Sequence changes in a 63-residue minibinder against the Tn10 tetracycline repressor

The target is the tetracycline repressor protein class B from transposon Tn10.

Target sequence: MQPAVPPRRAKLGRPARITQEMIAARAQAIVDAEGVQHLSMRRLSRELETTPMALYHYVRDRDALLLMLLATKTESTPLPHFPAEPRDYLLAAAVHLHHLLDGCPWLPEILGSQELVGVVTLPAVEHLLEAAIRCGLDRQEAVELYQLLWSFVAGELFINAGTRKPEQPSRRQRLLTTLPAEEYPHLAALSEQWGELIAGDHVHRGLAGIIDGVLRDRSGPSQDG

Starting binder sequence: MLSPEEIAKKYEEEGREKGYDKAYRSAYKYAAELFASGKPTPEEAKAIFRIIRYLSRKAIASQ

Predicted complex (target, then binder):
Amino acid sequence: MQPAVPPRRAKLGRPARITQEMIAARAQAIVDAEGVQHLSMRRLSRELETTPMALYHYVRDRDALLLMLLATKTESTPLPHFPAEPRDYLLAAAVHLHHLLDGCPWLPEILGSQELVGVVTLPAVEHLLEAAIRCGLDRQEAVELYQLLWSFVAGELFINAGTRKPEQPSRRQRLLTTLPAEEYPHLAALSEQWGELIAGDHVHRGLAGIIDGVLRDRSGPSQDG
Amino acid sequence: MLSPEEIAKKYEEEGREKGYDKAYRSAYKYAAELFASGKPTPEEAKAIFRIIRYLSRKAIASQ
């Protein structure tokens, strides 16, 4: 697309035009092939054979490019089944929040931007808060639970940004194999299994543990189950 | 760019035609793209979040 120039609209012949889909696809290709560090507005403009000015019509900056990539992820992330029981609904909502963001190696780059992350997460957060209230929490308690769940979700995503299940031993796993067993008996004993053990389904179990712990505490110390 | 009324109509119609989960996801993507451009009016933002909420509730109710 040519830049708009008032009062001229003669740019609608058959010139090459960029679209948000073209922008997202090219940005995704750069990230996939070379990593997020190589994504920039200048590079994207060059590869789309357009000007930075034209590109800025579609995306404000590099962080907005990352939001567009996350948008494709949200489109491909179906709603899970939401059970009728409020506690199970709450867990499903928390897992869904994780799924919306999972598998995006660029995610740590945007986790600090409240606006961009909020656009993607707020509809899911509304479901989570509603579920927490249905479990008997008041709004303050629901927000506190949300913060715990979000801290777990964000931390897990930050630490494991798309690399949770390596096909090869990680650098940390290789370091573990060098530890003297006399001084580090537990790590040495786990060194060969470390990758498999930490790659397990800890997200669902972790979120469930947080939810159940908070709900049990609200029920009082005499509640045994 | 879709007006607030066009947003509601488009995604509600998609919900009826293709299923509410798919429409929810499409509306969600549109919201992200709209905010990535930095151009939503308050009315556009309200419309898209309203329809996202509506579609998700319809989708869940259909399960």
């Amino acid at each position: 697309m040519q830049p708009a120039v008032p009062p001229r609209r003669a740019k609608l012949g058959r010139p090459a035009r960029i679209t948000q889909e073209m922008i997202a696809a090219r940005a995704q290709a750069i990230v996939d092939a070379e990593g997020v560090q190589h994504l920039s507005m200048r590079r994207l403009s060059r590869e789309l054979e357009t000007t930075p000015m034209a590109l800025y019509h579609y995306v404000r900056d590099r962080d907005a490019l990352l939001l567009m990539l996350l948008a494709t992820k949200t489109e491909s992330t179906p709603l899970p089944h939401f059970p009728a029981e409020p506690r199970d609904y709450l867990l499903a909502a928390a897992v869904h929040l994780h799924h919306l963001l999972d598998g995006c190696p660029w995610l740590p780059e945007i986790l600090g931007s409240q606006e961009l992350v909020g656009v993607v997460t707020l509809p899911a957060v509304e479901h989570l808060l509603e579920a927490a209230i249905r479990c008997g929490l008041d709004r303050q308690e629901a927000v506190e639970l949300y913060q715990l769940l979000w801290s777990f979700v964000a931390g897990e995503l930050f630490i494991n940004a798309g690399t949770r299940k390596p096909e090869q031993p990680s650098r940390r796993q290789r370091l573990l194999t060098t530890l003297p067993a006399e001084e580090y008996p537990h790590l040495a004993a786990l060194s060969e299994q470390w990758g498999e053990l930490i790659a397990g389904d800890h997200v669902h179990r972790g979120l469930a543990g947080i939810i159940d712990g908070v709900l049990r505490d609200r029920s009082g110390p005499s509640q045994d189950g | 760019m879709l007006s607030p009324e066009e947003i509601a109509k488009k995604y509600e119609e998609e919900g009826r035609e293709k299923g509410y989960d798919k429409a929810y996801r499409s509306a969600y993507k549109y919201a992200a793209e709209l905010f990535a451009s930095g151009k939503p009016t308050p009315e556009e933002a309200k419309a898209i979040f309203r329809i996202i909420r509506y579609l998700s509730r319809k989708a869940i109710a259909s399960q």

The structures, and the verdicts on whether a change strengthens, weakens or preserves binding, are all computed; none is measured.

1. The first step makes the change S56Q, on the binder's third helix, and predicted affinity is higher than for the starting design. Ser56 hydrogen-bonds to the target's His127 and packs against it. Gln56 gives up that hydrogen bond but keeps the packing. Nearby, binder Arg53 loses a salt bridge with target Glu126 and a hydrogen bond to His127, while binder Arg57 no longer sits close to the like-charged target Arg134. The longer glutamine probably offers more surface to His127. The running best now carries Gln56.

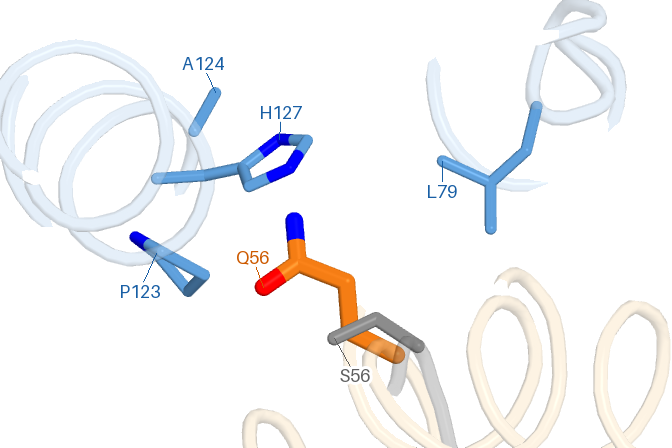
Close-up of S56Q, with the old side chain gray, the new one orange and the target's Leu79, Pro123, Ala124 and His127 blue. Here and below, any dashes link polar atoms that lie close in one sampled model; the discussion ignores those that don't recur across predictions.

2. Step 2 tries S37T, at the end of the binder's second helix, and computed binding stays level. Ser37 only grazes target residues His57 and Tyr58, whereas Thr37 packs against Tyr58. The added methyl group is small, which may be why so little follows from it. The running best is unchanged.

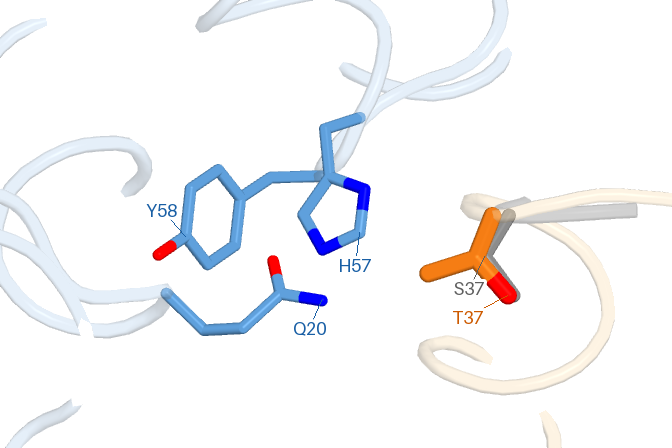
Close-up of S37T, with the target's Gln20, His57 and Tyr58.

3. With E33L, also on the second helix, the modelled interaction is about as strong as before. Glu33 packs against target Gln20 and lies near the binder's own Glu21, a residue of like charge. Leu33 keeps the contact with Gln20 and adds one with target Met68. A nonpolar side chain suits methionine, but the extra contact brings no predicted gain here. The change is not carried forward.

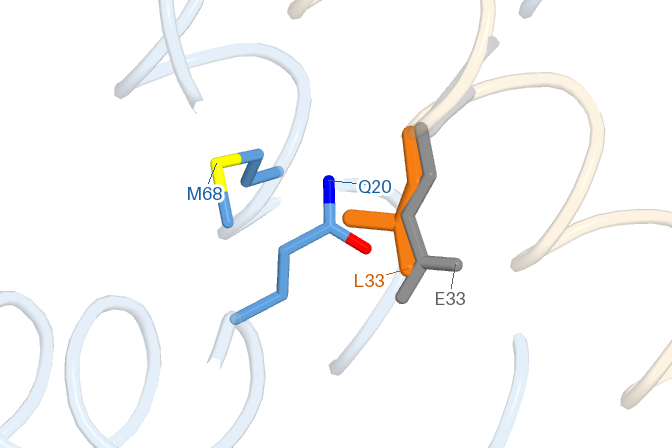
Close-up of E33L, with the target's Gln20 and Met68.

4. Step 4 joins two changes on the second helix, R25T and F35R, and computed binding drops sharply. In the running best, Arg25 hydrogen-bonds to the backbone of target Glu75 and packs against Glu75 and Pro78, while Phe35 packs against target Val119. The model of the double variant gives no dependable placement on the target, so its new contacts cannot be read. Putting a charge where Phe35 meets a valine is a likely problem, but the step does not separate the two changes. The running best stands.

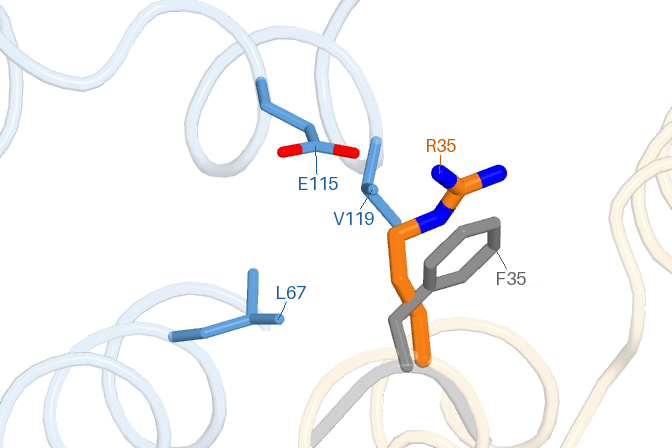
Close-up of F35R, the variant laid onto the earlier design's pose, with the target's Leu67, Glu115 and Val119.

5. A31E on the second helix and Q56K on the third are made together, and predicted affinity is far lower. Ala31 merely brushes target Val119, and Gln56 packs against target His127. Once more the variant has no reliable modelled placement, so the contacts cannot show which change does the harm. Both bring in a charge where the running best has a neutral side chain, which may matter. Neither is kept.

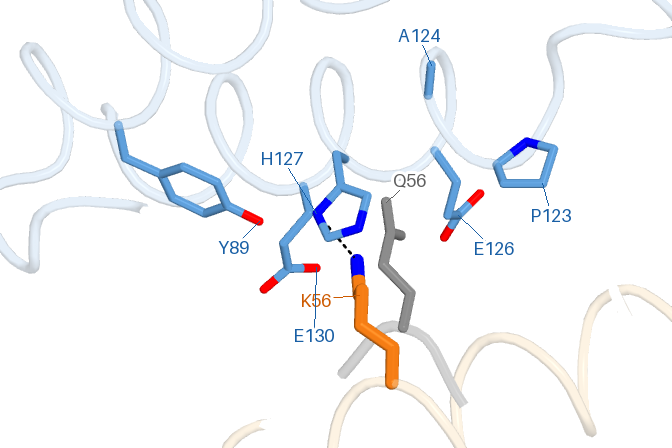
Close-up of Q56K, with the target's Tyr89, Pro123, Ala124, Glu126, His127 and Glu130.

6. Step 6 pairs F35Q on the second helix with I60W near the end of the third, and the modelled interaction becomes much weaker. Gln35 packs against target Gly118 and Val119, its side chain hydrogen-bonds to the backbone of Val119, and its own backbone hydrogen-bonds to target Arg60. Trp60 exchanges Ile60's contacts with target Phe82 and His127 for Tyr89 and Arg134. Elsewhere, binder Asp21 loses Pro78 and Ala32 loses Leu67, while Phe49 gains Leu122. These contacts do not account for so large a fall, and the two changes cannot be told apart. The running best remains as it was.

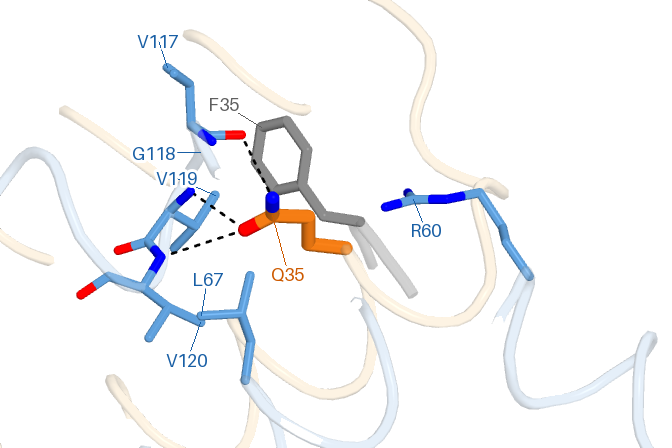
Close-up of F35Q, with the target's Arg60, Leu67, Val117, Gly118, Val119 and Val120.

7. A32G and E33L, neighbours on the second helix, are changed together, and computed binding goes up. Ala32 packs against target Leu67; Gly32 only skims Leu67, Ala71 and Val119. Leu33 packs against target Gln20 and Met68, and its backbone hydrogen-bonds to Gln20. Around them, binder Tyr28 trades Thr74 for Leu100, Lys29 gains Ala71 and Ala36 gains Leu67. Since E33L alone is neutral in step 3, the gain seems to need A32G, either by itself or in combination; the smaller glycine may leave its neighbours more room. Both changes join the running best.

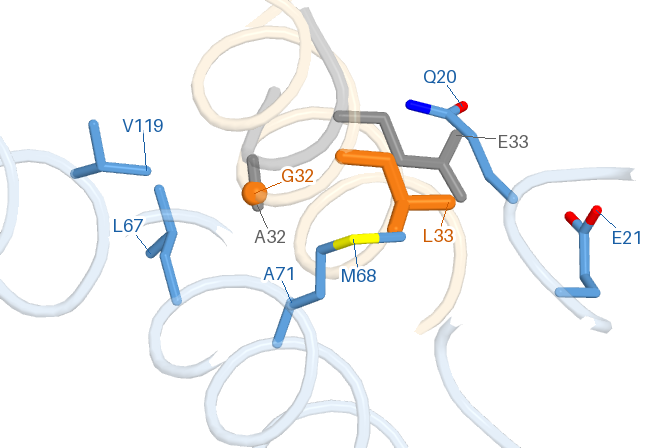
Close-up of A32G and E33L, with the target's Gln20, Glu21, Leu67, Met68, Ala71 and Val119.

8. S37T returns on the new background, and predicted affinity is again essentially the same. This time Ser37 packs against target Tyr58, and Thr37 makes only passing contact with Gln20, Tyr58 and Arg60. Serine and threonine are similar in size and polarity, which fits the flat result on both backgrounds. Ser37 stays.

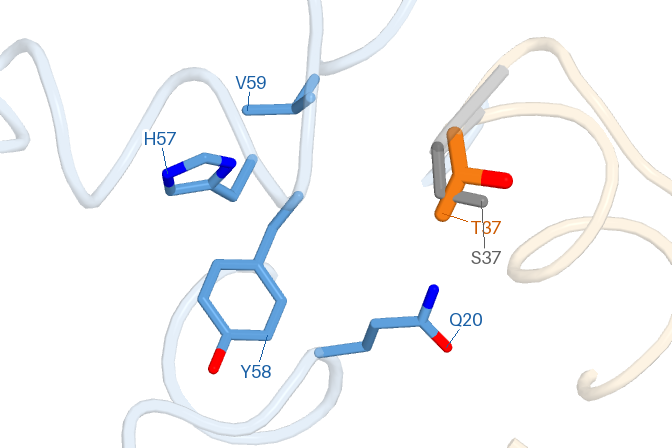
Close-up of S37T on the later background, with the target's Gln20, His57, Tyr58 and Val59.

9. Step 9 makes R25N, on the second helix, and the modelled interaction gets weaker. Asn25 retains the hydrogen bond to the backbone of target Glu75 and the packing against that residue, but loses Pro78. Binder Asp21 also loses Pro78 and its hydrogen bond to the backbone of Leu79, and Ala36 loses Leu67. Asparagine is shorter than arginine and lacks the positive charge that suits a glutamate, a probable reason for the decline. Arg25 is retained.

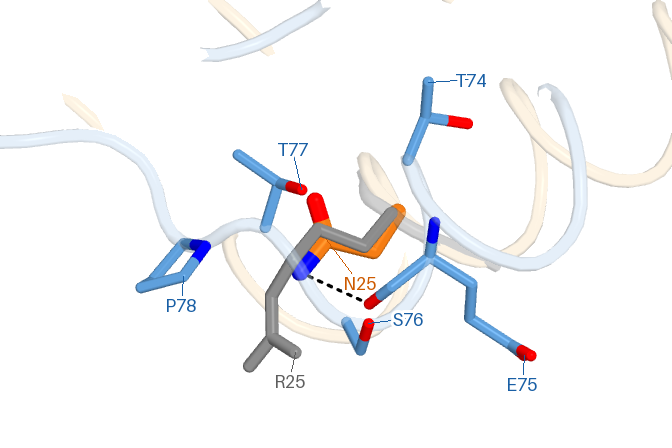
Close-up of R25N, with the target's Thr74, Glu75, Ser76, Thr77 and Pro78.

10. K39Y, in the loop after the second helix, leaves computed binding where it was. Lys39 has no lasting contact with the target, and Tyr39 achieves only a light touch on Arg60 and Glu115. So slight a contact probably has little to contribute. The running best does not change.

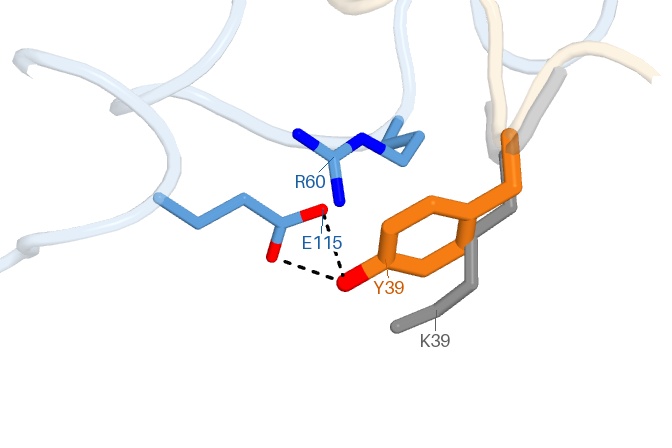
Close-up of K39Y, with the target's Arg60 and Glu115.

11. In step 11 the change is E14M, on the binder's first helix, and predicted affinity holds steady. Neither Glu14 nor Met14 has a lasting contact with the target. Two contacts shift elsewhere: binder Tyr28 gains Thr74 and Asp21 loses Pro78. A position away from the interface would be expected to have little direct effect. Glu14 stays.

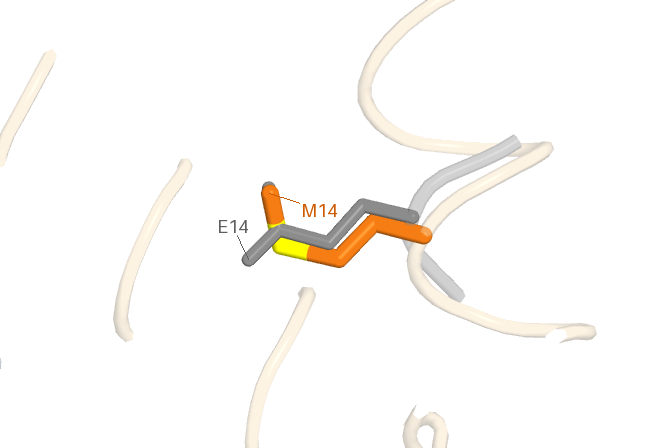
Close-up of E14M, where no target residue is close enough to be drawn.

12. Y24E, on the second helix, comes next, and computed binding goes down. Tyr24 and Glu24 both pack against target Leu79, so the direct partner is the same. Around it, binder Tyr28 loses Leu100 and its hydrogen bond to the backbone of Val120, and Lys29 loses Ala71, while Arg53 gains Pro123. A negatively charged side chain is a poorer match for leucine than an aromatic ring, which may explain the loss. Tyr24 is kept.

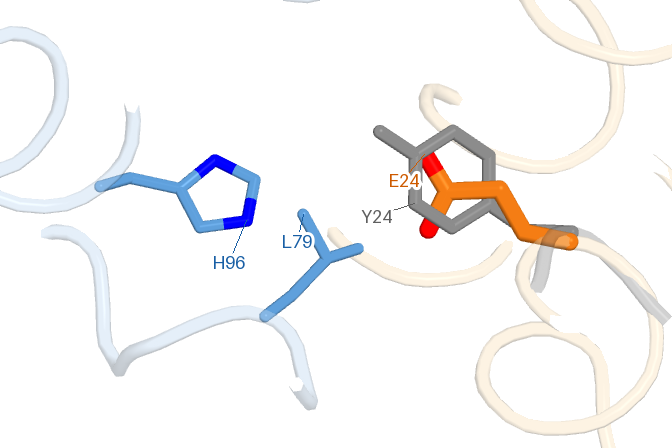
Close-up of Y24E, with the target's Leu79 and His96.

13. Step 13 tests Y28L, one turn further along the same helix, and the modelled interaction gets stronger. Tyr28 packs against target Leu100, Val120 and Pro123 and hydrogen-bonds to the backbone of Val120. Leu28 keeps only Val120 and Pro123. Binder Gln56 gains a hydrogen bond to the backbone of Pro123, while Ala36 loses Leu67 and Phe49 loses Pro123. The contact changes alone do not explain the improvement, though a fully nonpolar side chain plausibly suits valine and proline. Leu28 enters the running best.

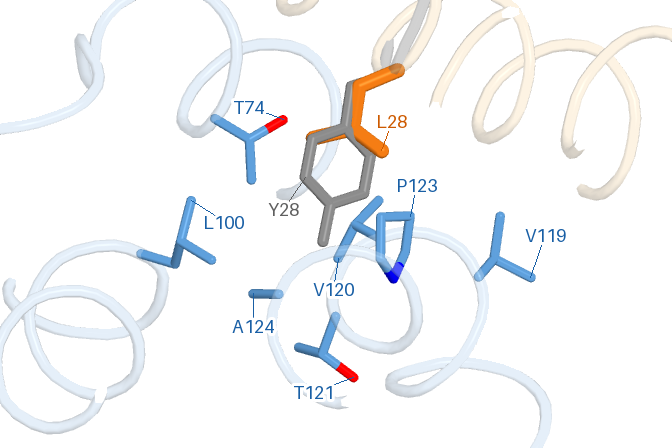
Close-up of Y28L, with the target's Thr74, Leu100, Val119, Val120, Thr121, Pro123 and Ala124.

14. L28K on the second helix and A59T on the third are combined, and predicted affinity is lower. Lys28 loses the packing against target Val120 and Pro123, leaving faint contact with Thr74, Leu100 and Val120. Thr59 packs against target Leu79, which Ala59 only grazes. A charged lysine suits this nonpolar patch poorly, so L28K is the likelier cause, but the pair does not prove it. Neither change is adopted.

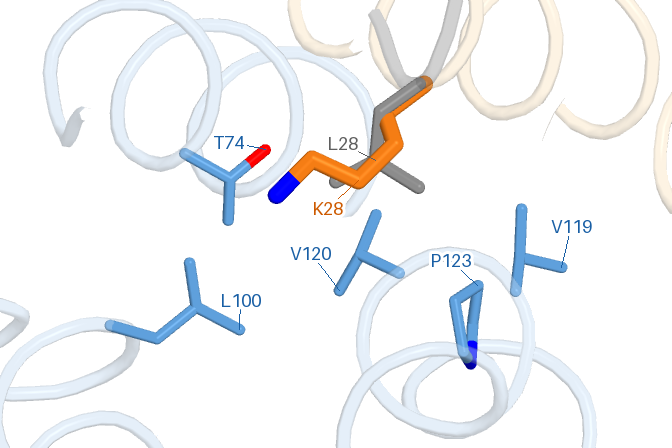
Close-up of L28K, with the target's Thr74, Leu100, Val119, Val120 and Pro123.

15. With A36L, near the end of the second helix, computed binding falls. Ala36 packs against target Ala64 and Met68 and shares a backbone-to-backbone hydrogen bond with Arg60. Leu36 keeps both packing partners and adds Leu67, but that hydrogen bond disappears. Elsewhere, binder Asp21 gains Leu79, Tyr24 gains Pro123 and Ser37 gains a hydrogen bond to Gln20. The larger side chain may cost the backbone its close approach, outweighing the added packing. Ala36 remains.

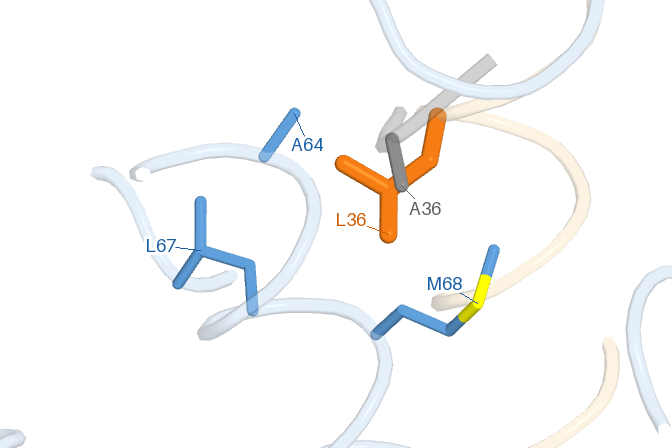
Close-up of A36L, with the target's Ala64, Leu67 and Met68.

16. Step 16 brings together R53G and Q56R, both on the third helix, and the modelled interaction is weaker. Arg53 packs against target Glu126 and forms a salt bridge with Glu130; Gly53 has no lasting contact. Arg56 still packs against His127 but loses Gln56's hydrogen bond to the backbone of Pro123. Removing a positive charge that faces two glutamates is a plausible cause, although the share of each change is unknown. The running best is not replaced.

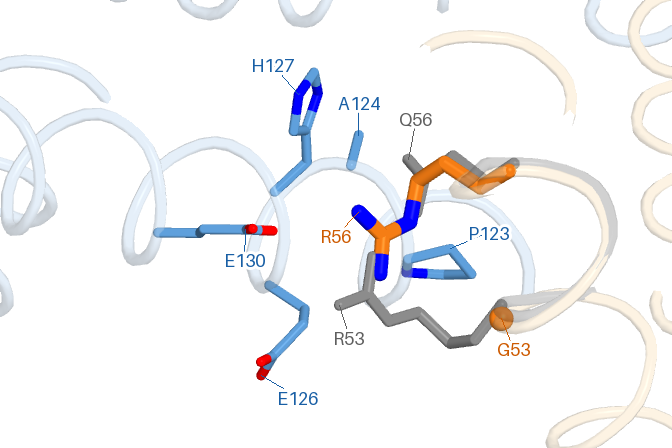
Close-up of R53G and Q56R, with the target's Pro123, Ala124, Glu126, His127 and Glu130.

The overall best is therefore the design reached at step 13, which carries S56Q, A32G, E33L and Y28L. Its predicted affinity is far higher than that of the starting design.

Final binder sequence: MLSPEEIAKKYEEEGREKGYDKAYRSALKYAGLLFASGKPTPEEAKAIFRIIRYLQRKAIASQ

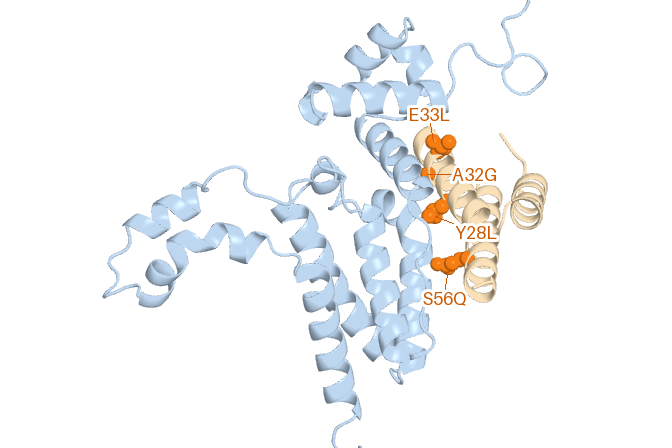
The whole final complex, with the target pale blue, the binder pale orange and the side chains that differ from the start shown as orange spheres.

What this target wants, as far as the predictions go, is a second helix that is mostly nonpolar and closely fitted, with charges kept to its edges. Position 28 favors leucine over tyrosine against target Val120 and Pro123, and lysine there appears unsuitable. Position 24 favors tyrosine over glutamate beside Leu79. Position 36 favors alanine, whose small size goes with a backbone hydrogen bond to Arg60. Glycine at 32 with leucine at 33 is favored as a pair; leucine alone is neutral. Phenylalanine at 35 looks worth keeping beside Val119, since both steps that replace it fall badly, though each includes a second change.

Positive charge is favored where the target presents glutamates. Arginine at 25 does better than asparagine near Glu75, and arginine at 53 faces Glu126 and Glu130, though its loss is tested only alongside Q56R. Lys29, which forms a salt bridge with Glu75, is untested. At position 56, neutral glutamine is favored over serine beside His127; lysine and arginine appear only in weaker pairs, so caution about charge there is reasonable but unproven. Positions 14, 37 and 39 tolerate the changes tried and offer little predicted gain. The predictions advise against charges on the nonpolar patches and extra bulk at position 36, and they show that more contacts do not always mean stronger computed binding.